Interviewer: The target is a VapC family toxin from a type II toxin-antitoxin system of an Alphaproteobacteria bacterium: MNYLLDTHILLSALYDDAQLSSDVRAALTSPDHRFFVSHASLWEISLQQQQGRLDYDPDFYALLERTNLNQLPIDLRHIAGTAALPPMHKDPFDRMLVAQAAAEGMVIVTDDVRLSLYDVPLLRN

The starting design is an 84-residue minibinder: MENEENLEEEDFEELEKAYEKPFDVSPESAEKYRRIIRRILKKLGLGSKKRSEFLDKASNRTIRAYFNIFSFQVLKIRERRRRQ

How does it sit?

Designer: Mostly along its fifth helix, where Ala65, Tyr66, Ile69 and Phe72 cover a patch that includes target Leu14, Leu20, Leu28, Leu63 and Leu69. The helix starts near target Asp57 and Asp59 and ends by target Pro31 and Asp32. From the fourth helix, binder Phe54 meets target Ala62, Leu63 and Arg66. All structures and binding outcomes here are computed predictions, not measurements.

Interviewer: What does F23L/R64A/R80M do?

Designer: It is predicted to impair binding severely, leaving no reliable pose. Binder Arg64 loses the charge it uses to pair with target Asp17, while the other mutations alter contacts near target Tyr15 and Pro31. No single mutation can be blamed.

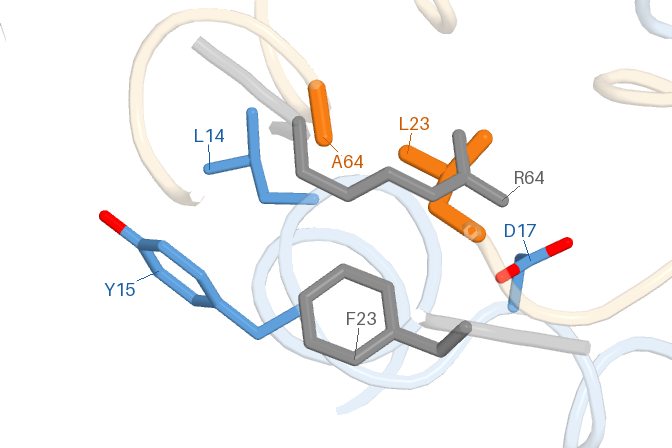
F23L and R64A overlaid on the earlier pose near target Leu14, Tyr15 and Asp17, with old side chains gray, new ones orange and target residues blue. Throughout, dashed lines are the polar contacts of just the one model drawn; the discussion ignores those that don't recur across predictions.

Interviewer: And K76M, in the fifth helix?

Designer: The modelled interaction gets much weaker. Methionine lies against target Thr29, Ser30 and Pro31 but lacks lysine's hydrogen bond to the target His33 backbone. This loop may want a polar partner.

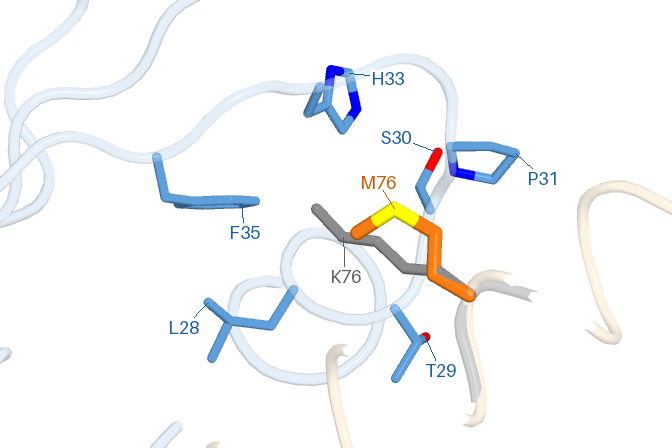
K76M beside target Thr29, Ser30, Pro31 and His33.

Interviewer: What about A58K, in the loop before that helix?

Designer: It is predicted to impair binding. Lysine gains a salt bridge to target Asp59, but binder Phe54 and Lys50 lose their packing against target Ala62 and Arg66, respectively. Those losses may outweigh the new pair.

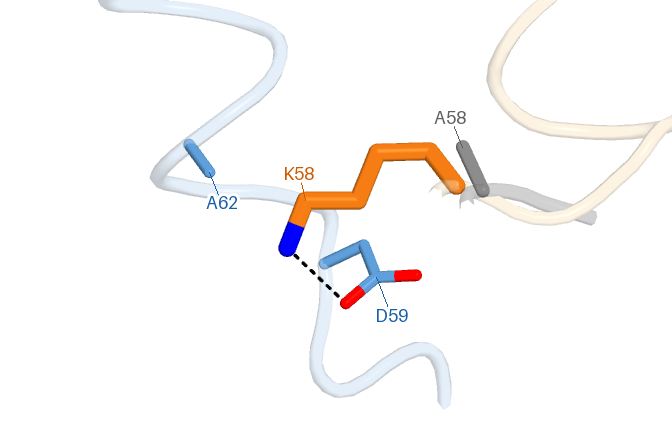
A58K with target Asp59 and Ala62.

Interviewer: Y19K, in the second helix?

Designer: Predicted binding hardly changes. A hydrogen bond to target Arg25 gives way to a salt bridge with target Asp17. However, lysine sits near that arginine's positive charge, and binder Arg64 loses its own bridge to the aspartate, so the effects plausibly cancel.

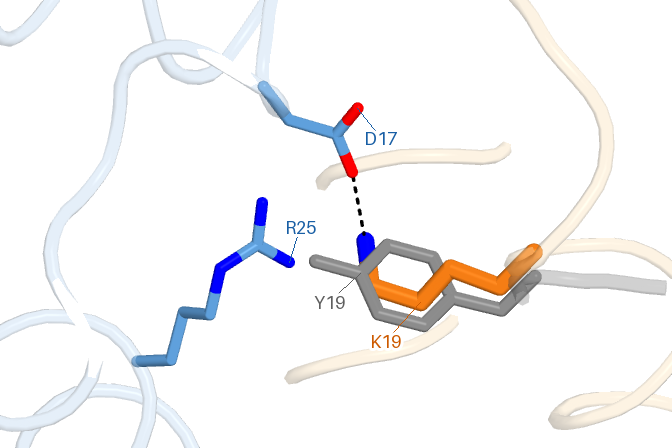
Y19K with target Asp17 and Arg25.

Interviewer: How does Y19R/R61M/E79M fare?

Designer: This variant weakens the modelled interaction. Binder Arg19 likewise takes target Asp17 from binder Arg64, while the methionines keep contact with target Tyr15 and Pro31. The contacts don't clearly explain the decline.

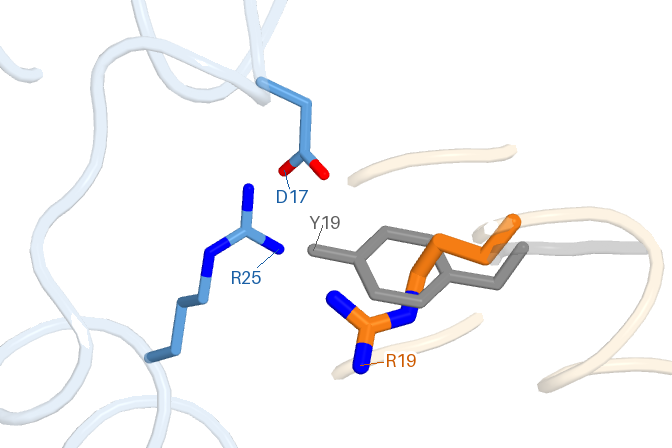
Y19R near target Asp17 and Arg25.

Interviewer: What happens with K76Q?

Designer: The modelled interaction gets stronger, and this becomes the current lead. Glutamine touches target Thr29, Ser30 and Pro31, and hydrogen-bonds to the backbone of target Leu28 instead of His33. Methionine packs similarly without such a bond, so the neutral, polar amide is the likely advantage.

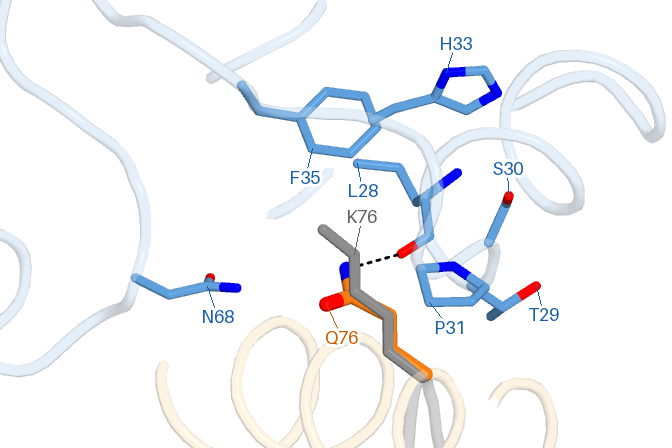
K76Q among target Leu28, Thr29, Ser30, Pro31 and His33.

Interviewer: With K76Q carried forward, what does F23Y/R61Y/F72G do?

Designer: Predicted binding falls sharply, and the binder cannot be placed with confidence. Glycine removes the ring covering target Leu20, Leu28 and Thr29 and may loosen the helix, though both new tyrosines, at positions facing target Tyr15, could contribute.

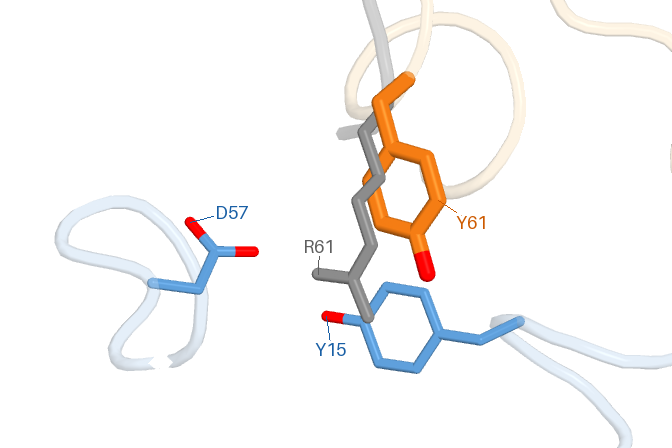
R61Y overlaid on the earlier pose, with target Tyr15 and Asp57.

Interviewer: And I69Q, midway along the fifth helix?

Designer: It is predicted to impair binding greatly. Isoleucine fits against target Ala13, Leu14, Thr67 and Leu69. Glutamine hydrogen-bonds to the target Ala13 backbone but loses target Leu69, and neighbouring aromatic contacts slip. The bond apparently cannot repay the lost hydrophobic packing.

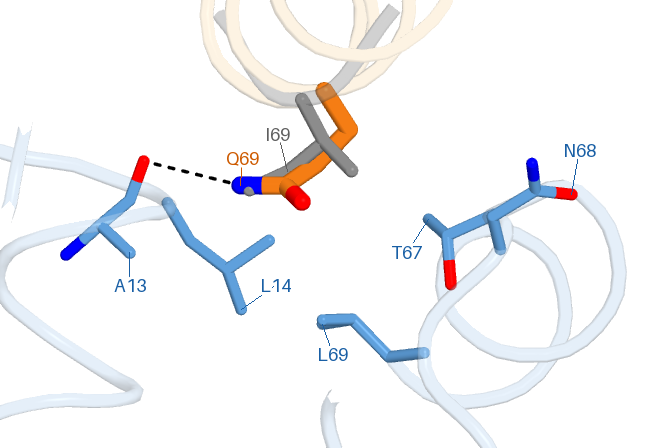
I69Q with target Ala13, Leu14, Thr67 and Leu69.

Interviewer: What about F23L/I69T/R83V?

Designer: The modelled interaction is far weaker. Binder Thr69 reaches only target Thr67, Leu23 in a binder loop merely grazes target Tyr15, and binder Val83 gives up target Pro31 and the Asp32 salt bridge. That fits a need for isoleucine, without isolating it.

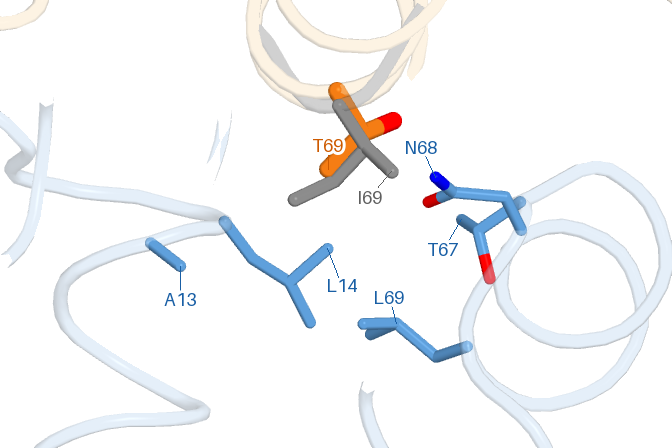
I69T with target Ala13, Leu14, Thr67 and Leu69.

Interviewer: F54S/F72I/R83N?

Designer: Binding is predicted to suffer badly, with no dependable pose. Both phenylalanines normally cover target leucines, and binder Arg83 pairs with target Asp32, so the variant probably loses several supports at once.

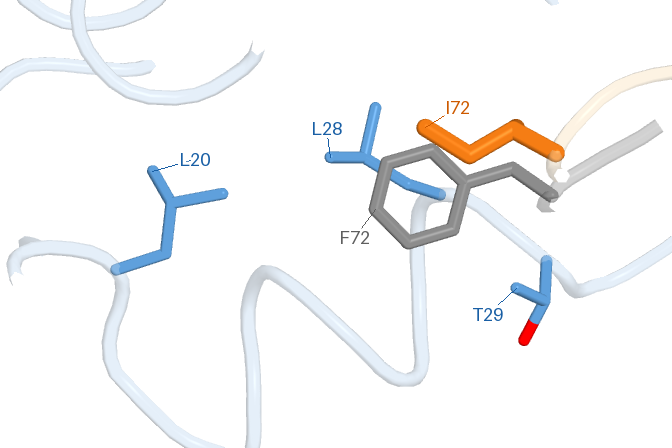
F72I with target Leu20, Leu28 and Thr29.

Interviewer: What does A65V do?

Designer: It makes the modelled interaction much weaker. Valine keeps target Leu14 and Tyr15 and reaches target Leu63, but binder Phe54 comes away from target Ala62 and Leu63. The branched side chain seems to crowd a tight spot.

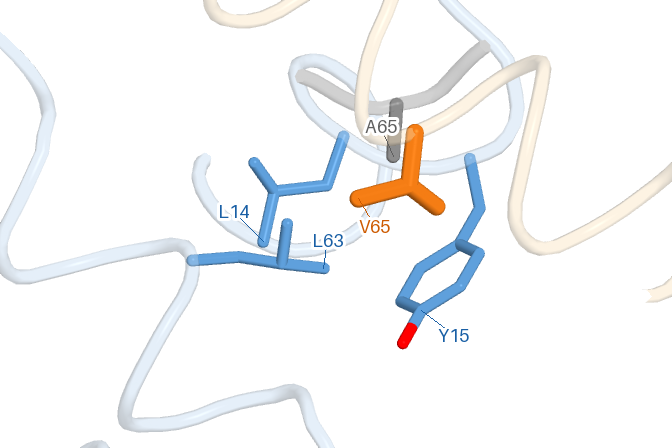
A65V against target Leu14, Tyr15 and Leu63.

Interviewer: And T62D, near the start of the fifth helix?

Designer: A large loss of binding is predicted. Threonine's hydrogen bond to target Asp57 and contact with target Asp59 both disappear, probably because those aspartates repel the new negative charge.

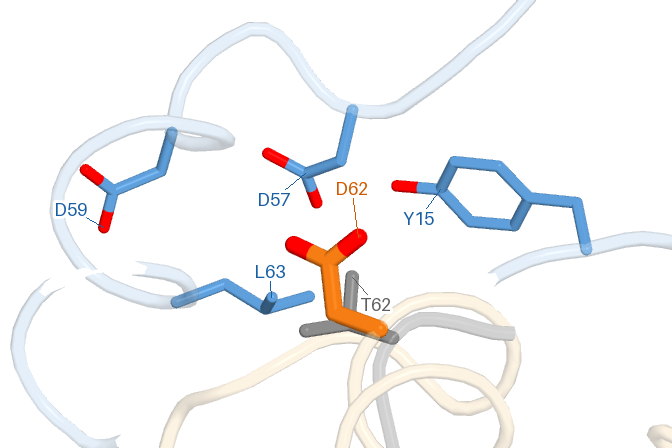
T62D near target Asp57, Asp59 and Leu63.

Interviewer: How about F54I/R61Y/A65V?

Designer: It is predicted to impair binding heavily, and no trustworthy pose emerges. A65V alone may be enough, so the effects of replacing binder Phe54 and Arg61 stay unclear.

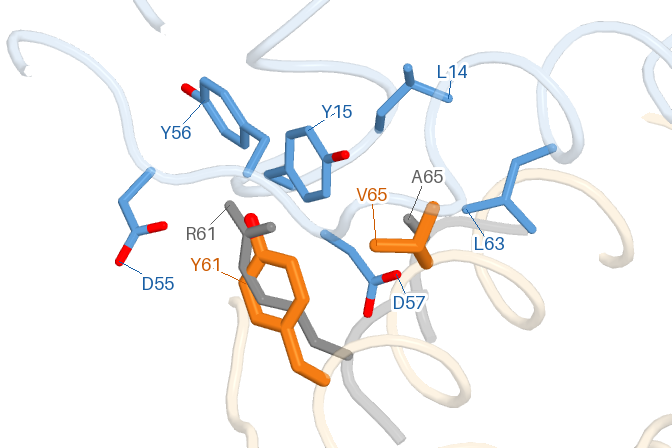
A65V and R61Y with target Leu14, Tyr15, Asp57 and Leu63.

Interviewer: F54Y/N68I/F72N?

Designer: The modelled interaction weakens drastically, and the pose is uncertain. Isoleucine cannot reproduce binder Asn68's hydrogen bonds to target Asp17 and the Ala13 and Leu14 backbone, while the other mutations bring polar groups to positions facing target leucines. Any of these could matter.

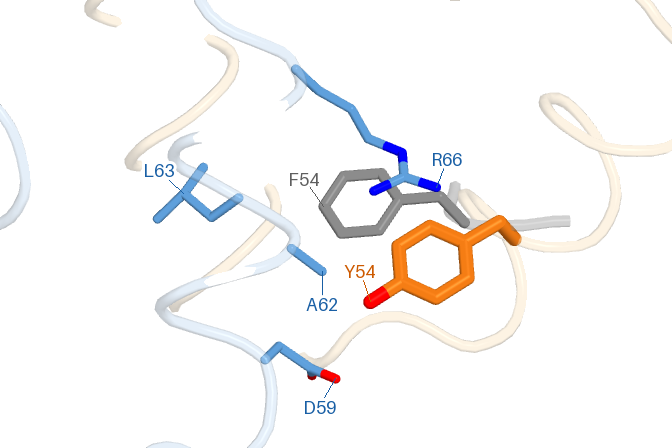
F54Y overlaid on the earlier pose, with target Ala62, Leu63 and Arg66.

Interviewer: What does Y19R do by itself on the current lead?

Designer: It leaves predicted binding about level. Like lysine, arginine trades the hydrogen bond to target Arg25 for a salt bridge with target Asp17, and nearby like charge may offset the gain.

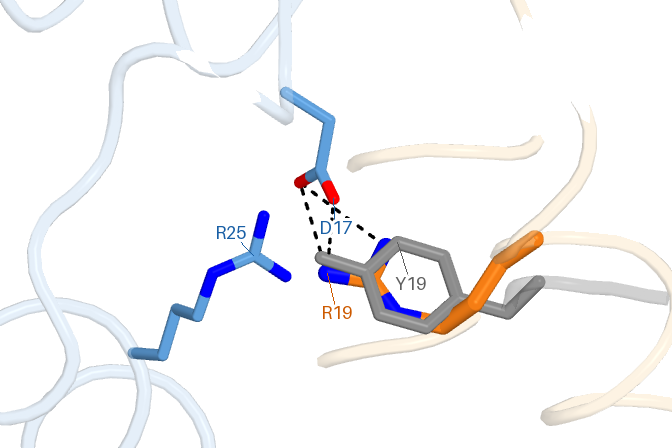
Y19R with target Asp17 and Arg25.

Interviewer: And T62K?

Designer: The modelled interaction gets far weaker, even though lysine forms salt bridges with target Asp57 and Asp59. Binder Phe54 loses target Ala62, but the contacts explain little. Since aspartate also fares poorly, this site may prefer something small and neutral.

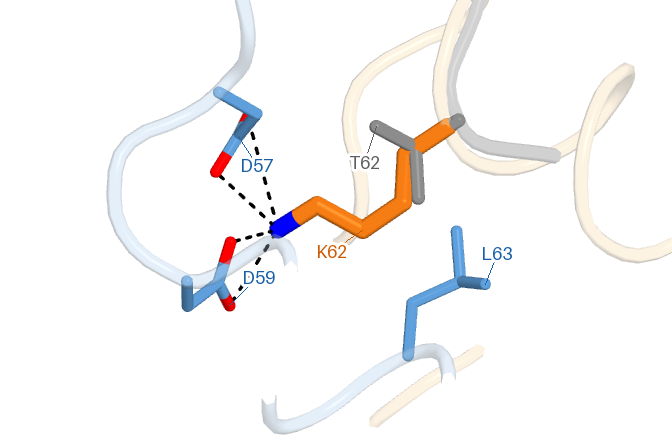
T62K with target Asp57, Asp59 and Leu63.

Interviewer: What about N68S/Q76S/R83K?

Designer: Predicted binding is essentially unchanged, so the current lead stays. Binder Ser68 loses asparagine's hydrogen bonds, binder Ser76 touches only target Thr29, and binder Lys83 keeps the bridge to target Asp32. The lost bonds seem dispensable in this combination.

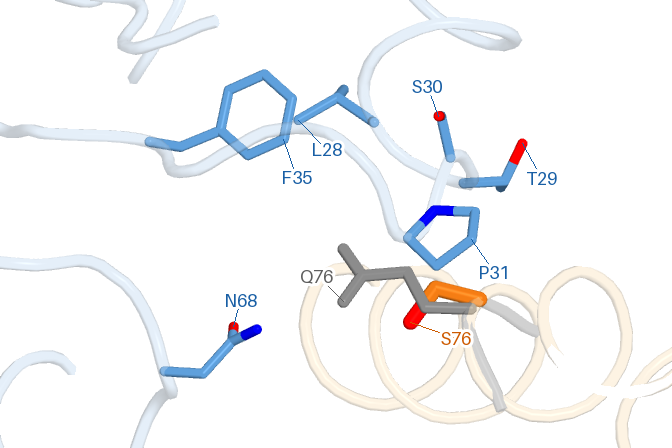
Q76S with target Leu28, Thr29, Ser30 and Pro31.

Interviewer: And K50S/R51L/T62S?

Designer: It is predicted to improve binding and becomes the current lead. In the binder's fourth helix, Ser50 now hydrogen-bonds to target Arg66 and Leu51 rests against it, where the old residues make little or no contact. Removing their positive charges may also ease repulsion. Binder Ser62 keeps the hydrogen bond to target Asp57 but leaves target Leu63, which binder Ala65 now touches. The mutations arrive together, so none earns the credit alone.

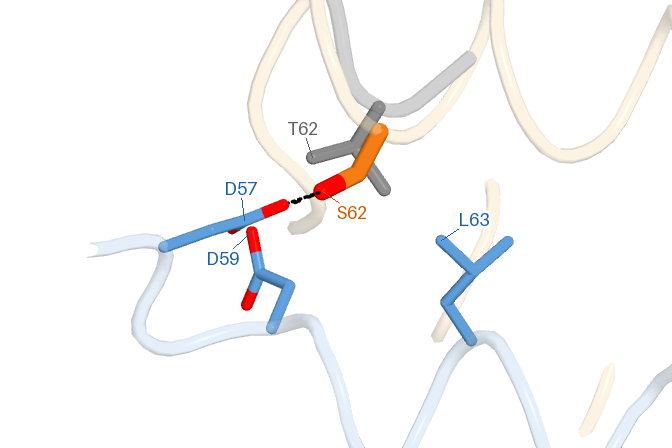
T62S with target Asp57, Asp59 and Leu63.

Interviewer: Which design is best overall?

Designer: The one carrying K50S/R51L/T62S/K76Q. Its interface is confidently modelled, and it is predicted to bind far better than the start: MENEENLEEEDFEELEKAYEKPFDVSPESAEKYRRIIRRILKKLGLGSKSLSEFLDKASNRSIRAYFNIFSFQVLQIRERRRRQ

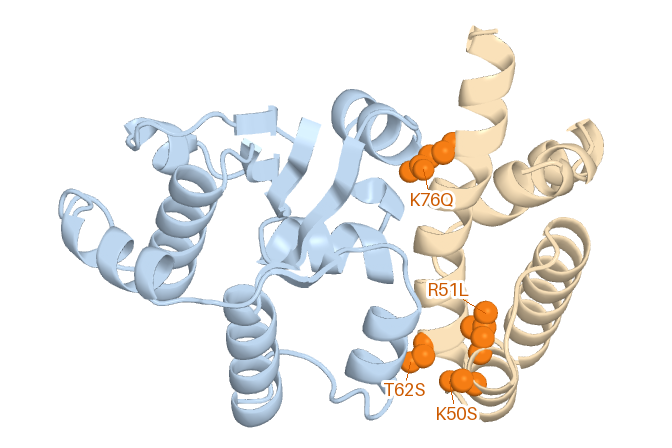
The final complex, with the target pale blue, the binder pale orange and side chains that differ from the start as orange spheres.

Interviewer: So what does this target want from a binder?

Designer: The predictions favor a closely fitted hydrophobic centre, with binder Ile69 against the target leucines and a small Ala65 nearby. Binder Phe54, Tyr66 and Phe72 surround them, although the phenylalanines change only in combinations and the tyrosine is untested.

Around that centre, they favor a small hydroxyl side chain at binder position 62, glutamine at 76, and uncharged residues at 50 and 51 facing target Arg66. Positive residues at binder positions 64 and 83 pair with target Asp17 and Asp32, while binder position 19 tolerates lysine or arginine.

They disfavor polar replacements at binder position 69, extra bulk at 65, either charge at 62 and methionine at 76. A new salt bridge or hydrogen bond is no guarantee of stronger predicted binding, especially when nearby packing is lost.